Student: Which surface does this nanobody cover on its target, a death-on-curing family toxin from Rubrobacteraceae?
Target: MPPLGKKPGLPEVLFFHTVSIEQYGGSEGVRDKESLLAAIERPWQASFGQEHFVSTFERAAALMETIIRRHPFVDGNKRTATASASYLLSTFGYEIEAEQQDLEDFAVSIAVGGMDTTENSHWFERHSRKS
Starting nanobody: QVQLVESGGGLVQAGGSLRLSCAASGRTFSLSVMGWFRQAPGKEREFVAAILLIDGFTYYADSVKGRFTISRDNAKNTVYLQMNSLKPEDTAVYYCAALSSRATLDDGRVFKFYWGQGTQVTVSS

Predicted starting complex, target first:
Amino acid sequence: MPPLGKKPGLPEVLFFHTVSIEQYGGSEGVRDKESLLAAIERPWQASFGQEHFVSTFERAAALMETIIRRHPFVDGNKRTATASASYLLSTFGYEIEAEQQDLEDFAVSIAVGGMDTTENSHWFERHSRKS
Amino acid sequence: QVQLVESGGGLVQAGGSLRLSCAASGRTFSLSVMGWFRQAPGKEREFVAAILLIDGFTYYADSVKGRFTISRDNAKNTVYLQMNSLKPEDTAVYYCAALSSRATLDDGRVFKFYWGQGTQVTVSS
């Protein structure tokens, strides 16, 4: 595979936002830029020399959760979060294999809350395959 | 499965132009986006440009706006990157990428990224 493992940056996430709005409608725009930048960085955060999230699945969950819950875009937050997490997994050699309804239900469950990042990472682990 | 084949890379002097092509083959009916990323030696891969296949909407990284144009052949799943006013900073391996639409019931996937093998672009001063 030509792409190396890489965290999604602002250009990639903005591209996925654009795709979400063009494919599914809504208003384009960043509502809260600081929340967006924080969401992009969260999977890679460390405190006192210790990374908060180590596995690729934990990082995908952290990214998806933070975009969904912090709502940095005007519209398309769930879809943008999902695409961004999928991209992260792809760059580390995984692809999501799930029915569309299961993925939409998962994104809604993240928005409702009640599960932590570890539990959400298990969803990715169960629904991803090495590509 | 989708295969992406890039062509058109090469050596060019600063200020020159190149046109990259990317042809998609295989199960292409589900593709929704095609585009280009690039990676210079020792640097992280970066997004360059993309085009939505349904309506032709285009999106560019700031570093290439006004110099690069992405387009597609209406009759094929082929996209082109016209690169004008090339600079040494544009030197990189250029990768074609494609994103499948929302997963259908037959493959059970929501988003799948496909990557080409890459084509080298070298801009000499």

Tutor: A mostly helical face, including Phe15, Val19, Glu22 and Tyr87. Structures and binding verdicts here all come from computation, not measurement. Numbering is sequential along each chain, and every mutation is in the nanobody.

Student: Does p.Phe57Gly + p.Ala103Val + p.Phe111Met sacrifice binding strength?

Tutor: Yes, predicted strength falls. Originally, Phe57 in CDR2 rests on the target's Thr18 and Glu22, while in CDR3 Ala103 grazes Gln100 and Phe111 covers Thr82, Ala83 and Ser86. Losing two rings may cost packing, but the variant has no reliable pose to check.

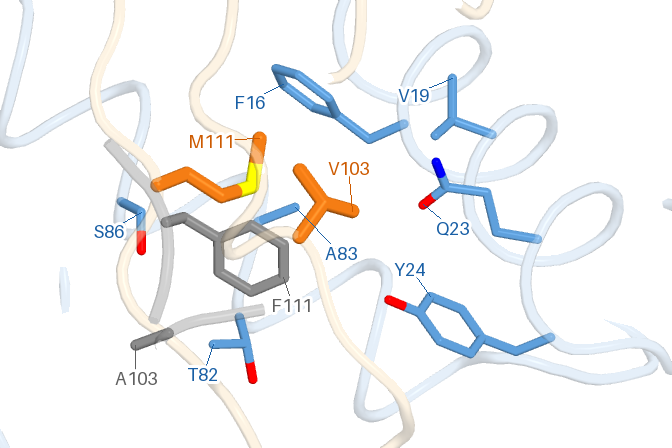
Mutations p.Phe111Met and p.Ala103Val near Tyr24, Thr82, Ala83 and Ser86, with old side chains gray, new ones orange and target residues blue. Dashes in these pictures mark polar contacts in a single prediction; some don't hold up in repeat predictions, and the text doesn't count them.

Student: What would you anticipate from p.Leu52His + p.Arg102Glu?

Tutor: A predicted decline. Leu52 in CDR2 lies against the target's Glu22, and Arg102 in CDR3 brushes Tyr24. Added polarity or the reversed charge could be responsible; the variant's placement is too uncertain to tell.

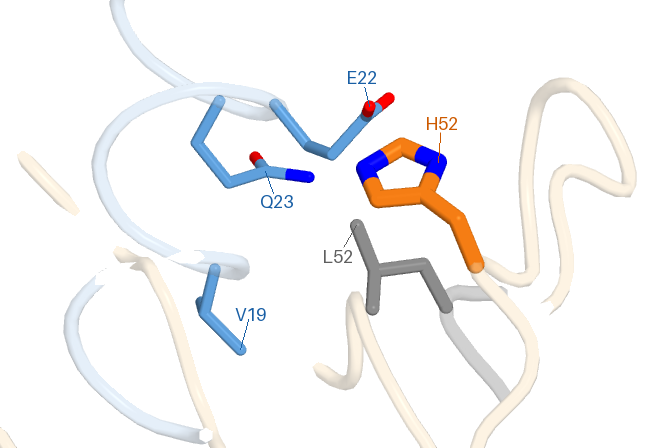
Mutation p.Leu52His beside target Val19, Glu22 and Gln23.

Student: Would p.Val33Ala + p.Ala50Lys improve our hit?

Tutor: No, it is a modelled setback, with no dependable pose. Val33 in CDR1 and Ala50 in CDR2 both touch the target's Phe15, and Val33 also meets Val19. That greasy patch plausibly suits neither less bulk nor a long, charged lysine.

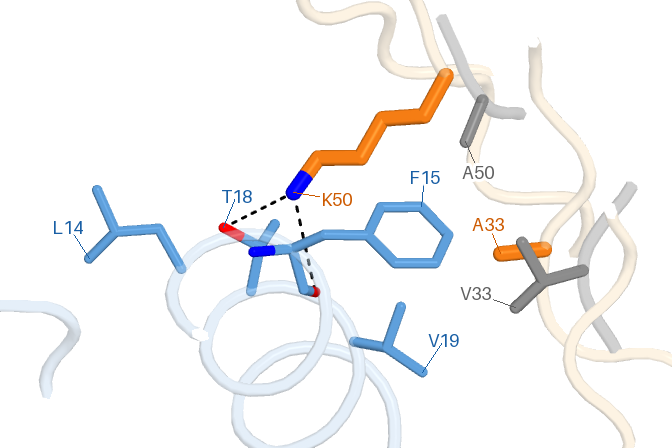
Mutations p.Ala50Lys and p.Val33Ala near target Phe15 and Val19.

Student: Does p.Tyr59Leu + p.Phe113Val improve, impair or maintain binding?

Tutor: It likely impairs it. Tyr59 in CDR2 contacts the target's Phe15, and Phe113 in CDR3 spans Phe16, Ser86, Tyr87 and Ser90. Smaller side chains may cover less, though the new contacts are unresolved.

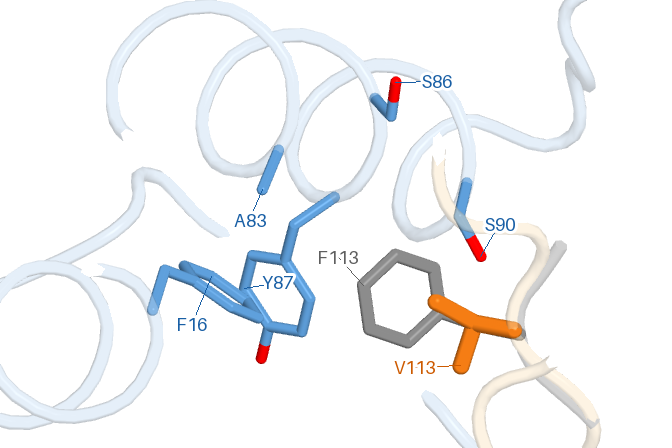
Mutation p.Phe113Val, overlaid on the earlier design's pose, near target Phe16, Ser86, Tyr87 and Ser90.

Student: Should p.Ile54Val + p.Thr104Ile + p.Phe113Asp go into affinity maturation?

Tutor: No, it is predicted to undermine binding and finds no convincing pose. Ile54 only skims the target's Gln23, and Thr104 has no stable partner. I suspect position 113, where a charge replaces a ring beside target aromatics, but that change isn't isolated.

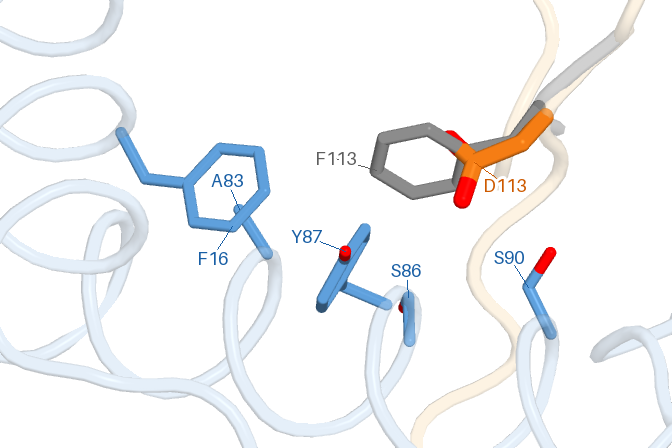
Mutation p.Phe113Asp, overlaid on the earlier design's pose, near target Phe16 and Tyr87.

Student: Does p.Phe57Ala + p.Leu105Val cost binding strength?

Tutor: Yes, in the prediction, and the placement is again uncertain. Leu105 in CDR3 makes no lasting contact, so losing Phe57's cover of the target's Thr18 and Glu22 seems the likelier cause.

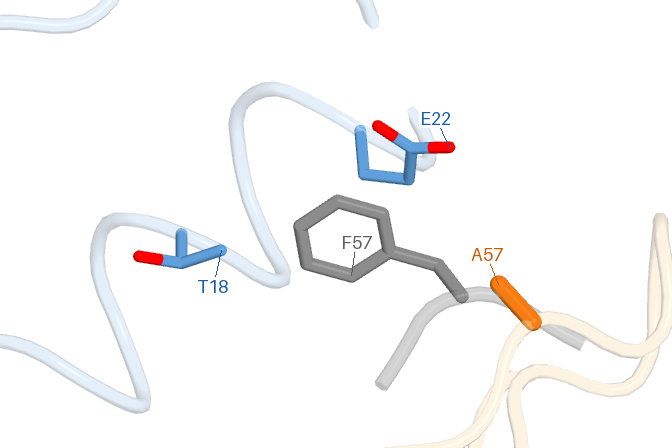
Mutation p.Phe57Ala beside target Thr18 and Glu22.

Student: What would you expect from p.Leu52Phe?

Tutor: A large predicted improvement, making this the current lead. Leucine packs only on the target's Glu22; phenylalanine reaches Thr18 and Val19 too, so the broader ring probably fits this helix better. The nanobody's Ser32 and Glu44 also gain hydrogen bonds to Gln23 and the Lys7 backbone, respectively, while its Trp115 leaves Pro3.

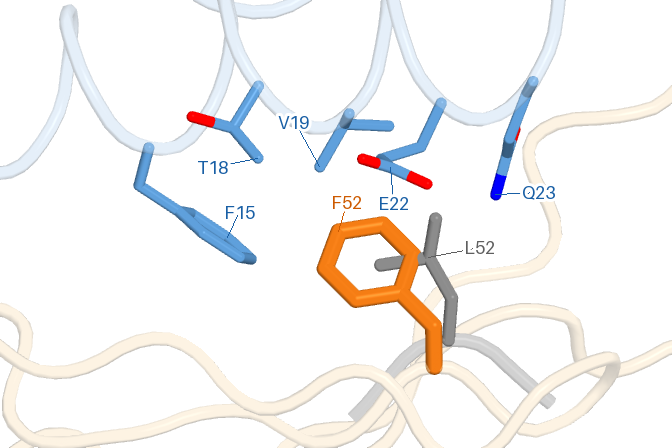
Mutation p.Leu52Phe against target Thr18, Val19 and Glu22.

Student: Would swapping the current lead for its p.Ser101Leu + p.Arg109Gly + p.Val110Leu variant help?

Tutor: Yes, modelled binding improves, and all three CDR3 mutations are kept. Position 101 trades hydrogen bonds to the target's Gln23 and Tyr24 for packing on Gln23. Gly109 gives up a salt bridge with Glu97 but escapes the like charge of Arg129. Leu110, like valine, rests on Leu103. The nanobody's Asp107 now meets Lys78, and its Trp115 hydrogen-bonds to Ser90. The loop may sit better overall, but no single mutation can take credit.

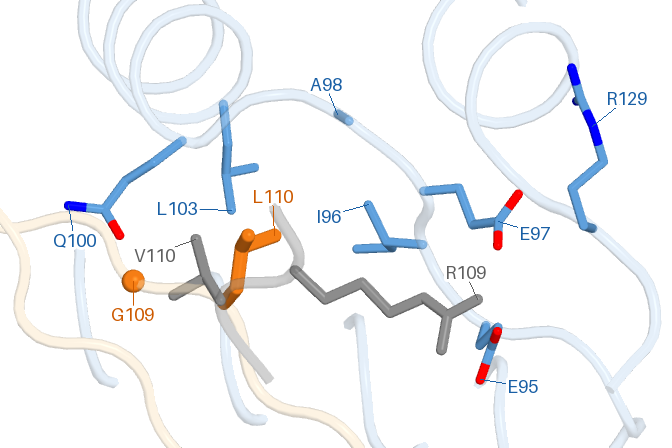
Mutations p.Val110Leu and p.Arg109Gly near target Glu97, Leu103 and Arg129.

Student: What is your estimate for p.Asp106Ser?

Tutor: It likely maintains binding, so the current lead stays. In CDR3, Asp106 sits near the target's similarly charged Glu104, whereas serine hydrogen-bonds to it. That looks favorable, and the contacts don't explain the lack of gain.

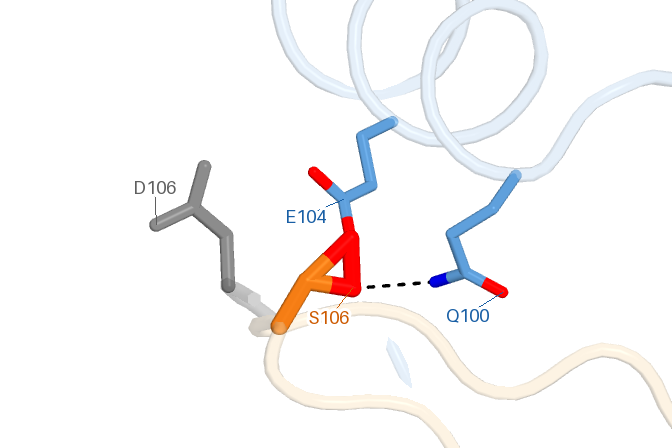
Mutation p.Asp106Ser near target Gln100 and Glu104.

Student: Should p.Phe57Gly + p.Ala103Leu + p.Asp106Ser go forward?

Tutor: No, predicted binding drops sharply. Gly57 loses the ring's contacts with the target's Thr18 and Glu22, Leu103 merely grazes Gln100, and Ser106 has no steady partner here. Since serine alone is neutral, suspicion falls on the other two, especially the missing ring.

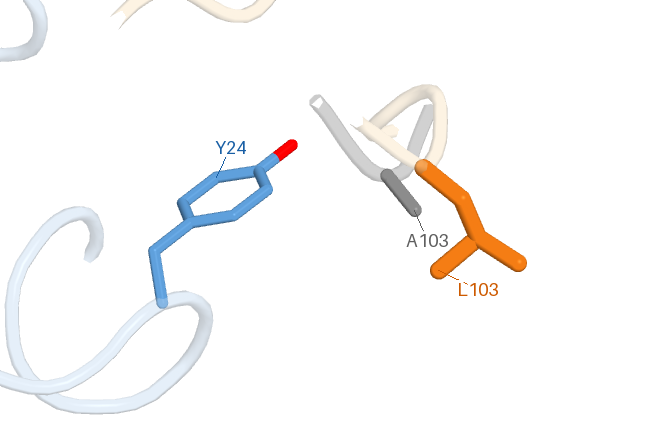
Mutation p.Ala103Leu near target Tyr24.

Student: Does p.Phe52Leu + p.Gly109Asn sacrifice strength?

Tutor: Yes, the modelled loss is large. Leu52 keeps the target's Glu22 but lets go of Val19 and Gln23, while Asn109 only skims the stretch from Glu95 to Ala98. This fits the ring's earlier benefit, though asparagine may contribute.

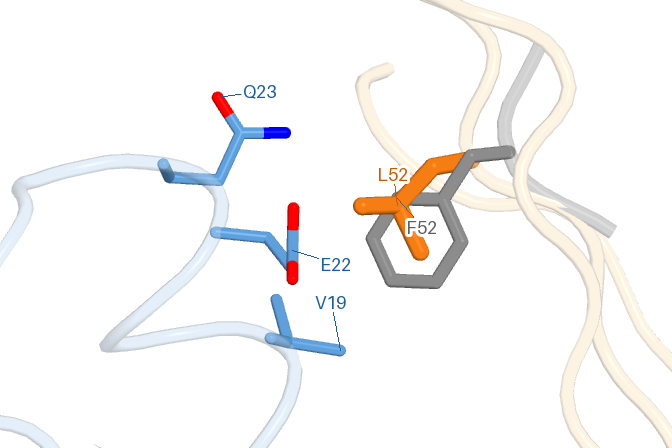
Mutation p.Phe52Leu beside target Val19, Glu22 and Gln23.

Student: What outcome would you anticipate for p.Asp106Ser + p.Gly108Thr?

Tutor: A predicted improvement, and both join the current lead. Gly108 hardly reaches the target's Arg79 and Glu104. Threonine packs on Lys78, Leu103 and Glu104, and hydrogen-bonds to Glu104 through side chain and backbone. Ser106 makes only light contact and is neutral alone, so threonine probably drives the gain, perhaps helped by the removed charge.

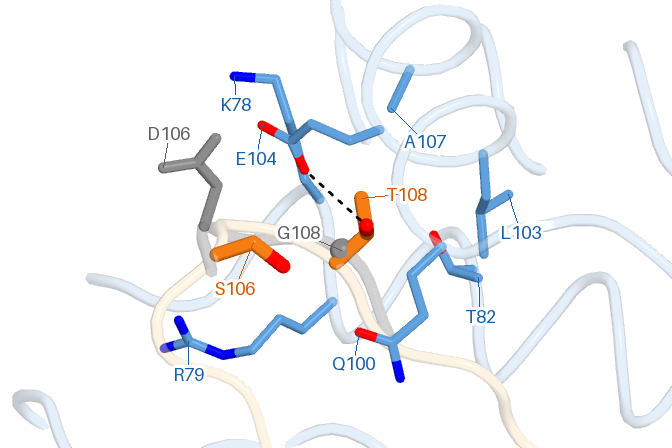
Mutations p.Gly108Thr and p.Asp106Ser near target Lys78, Arg79, Leu103 and Glu104.

Student: Would p.Phe57Ser + p.Phe111Met + p.Lys112Asn improve on the current lead?

Tutor: No, it is a computed setback. Ser57 loses the target's Glu22. Met111 keeps Ala83, exchanges Thr82 for Val19 and makes a backbone hydrogen bond to Ser86. Asn112, like lysine, only brushes Glu95. Shrinking position 57 is again my suspect.

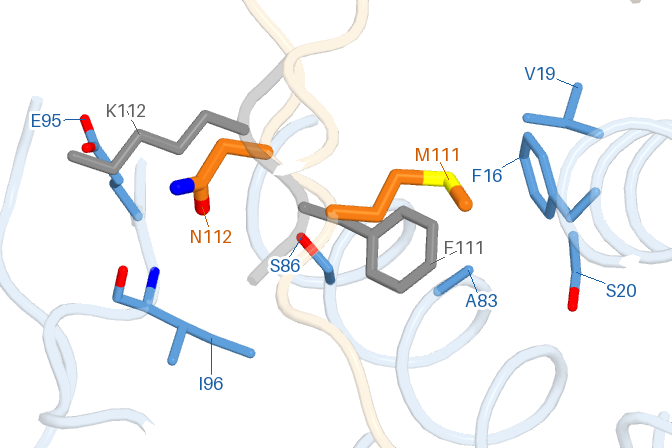
Mutations p.Phe111Met and p.Lys112Asn near target Val19, Ala83, Ser86 and Glu95.

Student: Does p.Ser32Asn + p.Leu105Asp + p.Phe111Met improve, impair or maintain binding?

Tutor: It likely maintains it, so the current lead stands. Asn32 in CDR1 turns a faint contact with the target's Gln23 into a hydrogen bond, Asp105 remains unengaged, and Met111 packs on Val19, Ser20 and Ala83. The nanobody's Thr108 loses a hydrogen bond to Glu104, so gains and losses may cancel.

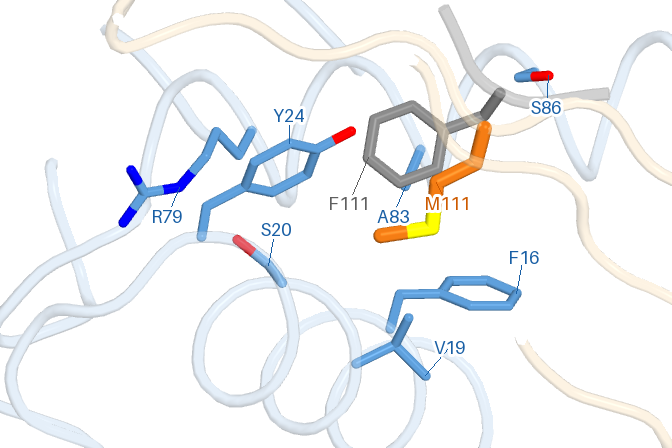
Mutation p.Phe111Met among target Val19, Ser20, Ala83 and Ser86.

Student: Should p.Asp55Thr + p.Ala103Leu + p.Lys112Asn go into maturation?

Tutor: That is optional; predicted binding is about unchanged, and the current lead stays. Thr55 in CDR2 removes a like charge near the target's Glu22 without adding contact. Leu103 packs on Tyr24 and Arg79, which alanine scarcely reaches, and Asn112 stays peripheral. The added packing brings no evident net gain.

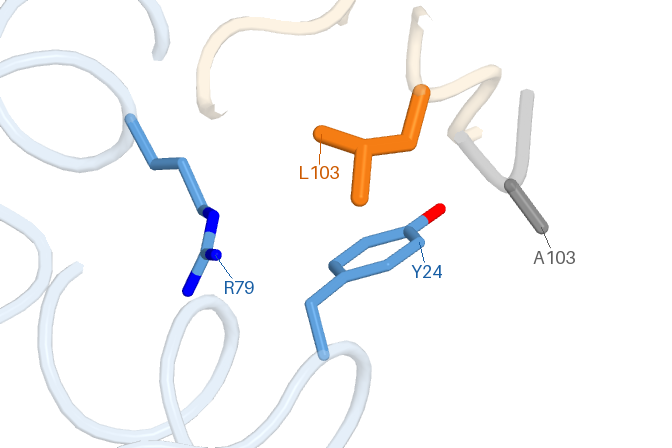
Mutation p.Ala103Leu beside target Tyr24 and Arg79.

Student: Which design comes out best?

Tutor: The one carrying p.Leu52Phe + p.Ser101Leu + p.Asp106Ser + p.Gly108Thr + p.Arg109Gly + p.Val110Leu. It has a confident modelled interface and far better predicted binding than the start.
Final nanobody: QVQLVESGGGLVQAGGSLRLSCAASGRTFSLSVMGWFRQAPGKEREFVAAIFLIDGFTYYADSVKGRFTISRDNAKNTVYLQMNSLKPEDTAVYYCAALSLRATLSDTGLFKFYWGQGTQVTVSS

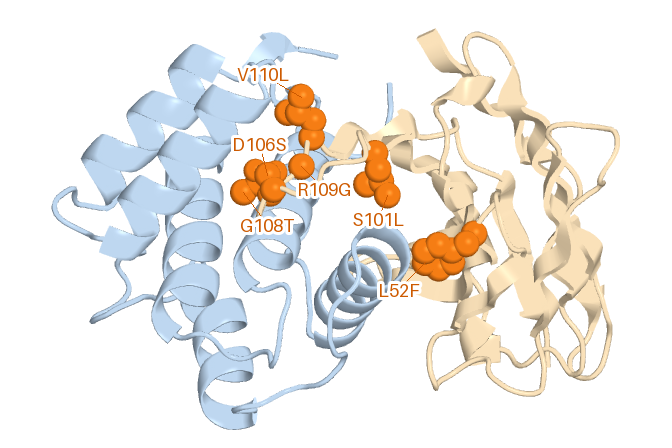
The final complex, with the target pale blue, the nanobody pale orange and side chains differing from the start as orange spheres.

Student: So what does this target want from a binder?

Tutor: The predictions favor broad hydrophobic cover of its helix from Phe15 to Gln23, supplied by the nanobody's Phe52, Phe57, Tyr59, Leu99 and Leu101, with framework Phe37 and Phe47. The ring at 52 has the clearest support. Around the target's Tyr87, they favor keeping the nanobody's Phe113 and Trp115, while position 111 seems to accept phenylalanine or methionine.

Near the target's Lys78, Leu103 and Glu104, they favor mixed chemistry: Thr108 to pack and hydrogen-bond, Asp107 for a salt bridge to Lys78, and Leu110 against Leu103.

They disfavor a small side chain at 57, replacing the ring at 113, and lysine at 50 beside the target's Phe15, though those mutations always come with others. Removing a nearby like charge, as at 55 or 106, is not by itself expected to strengthen binding.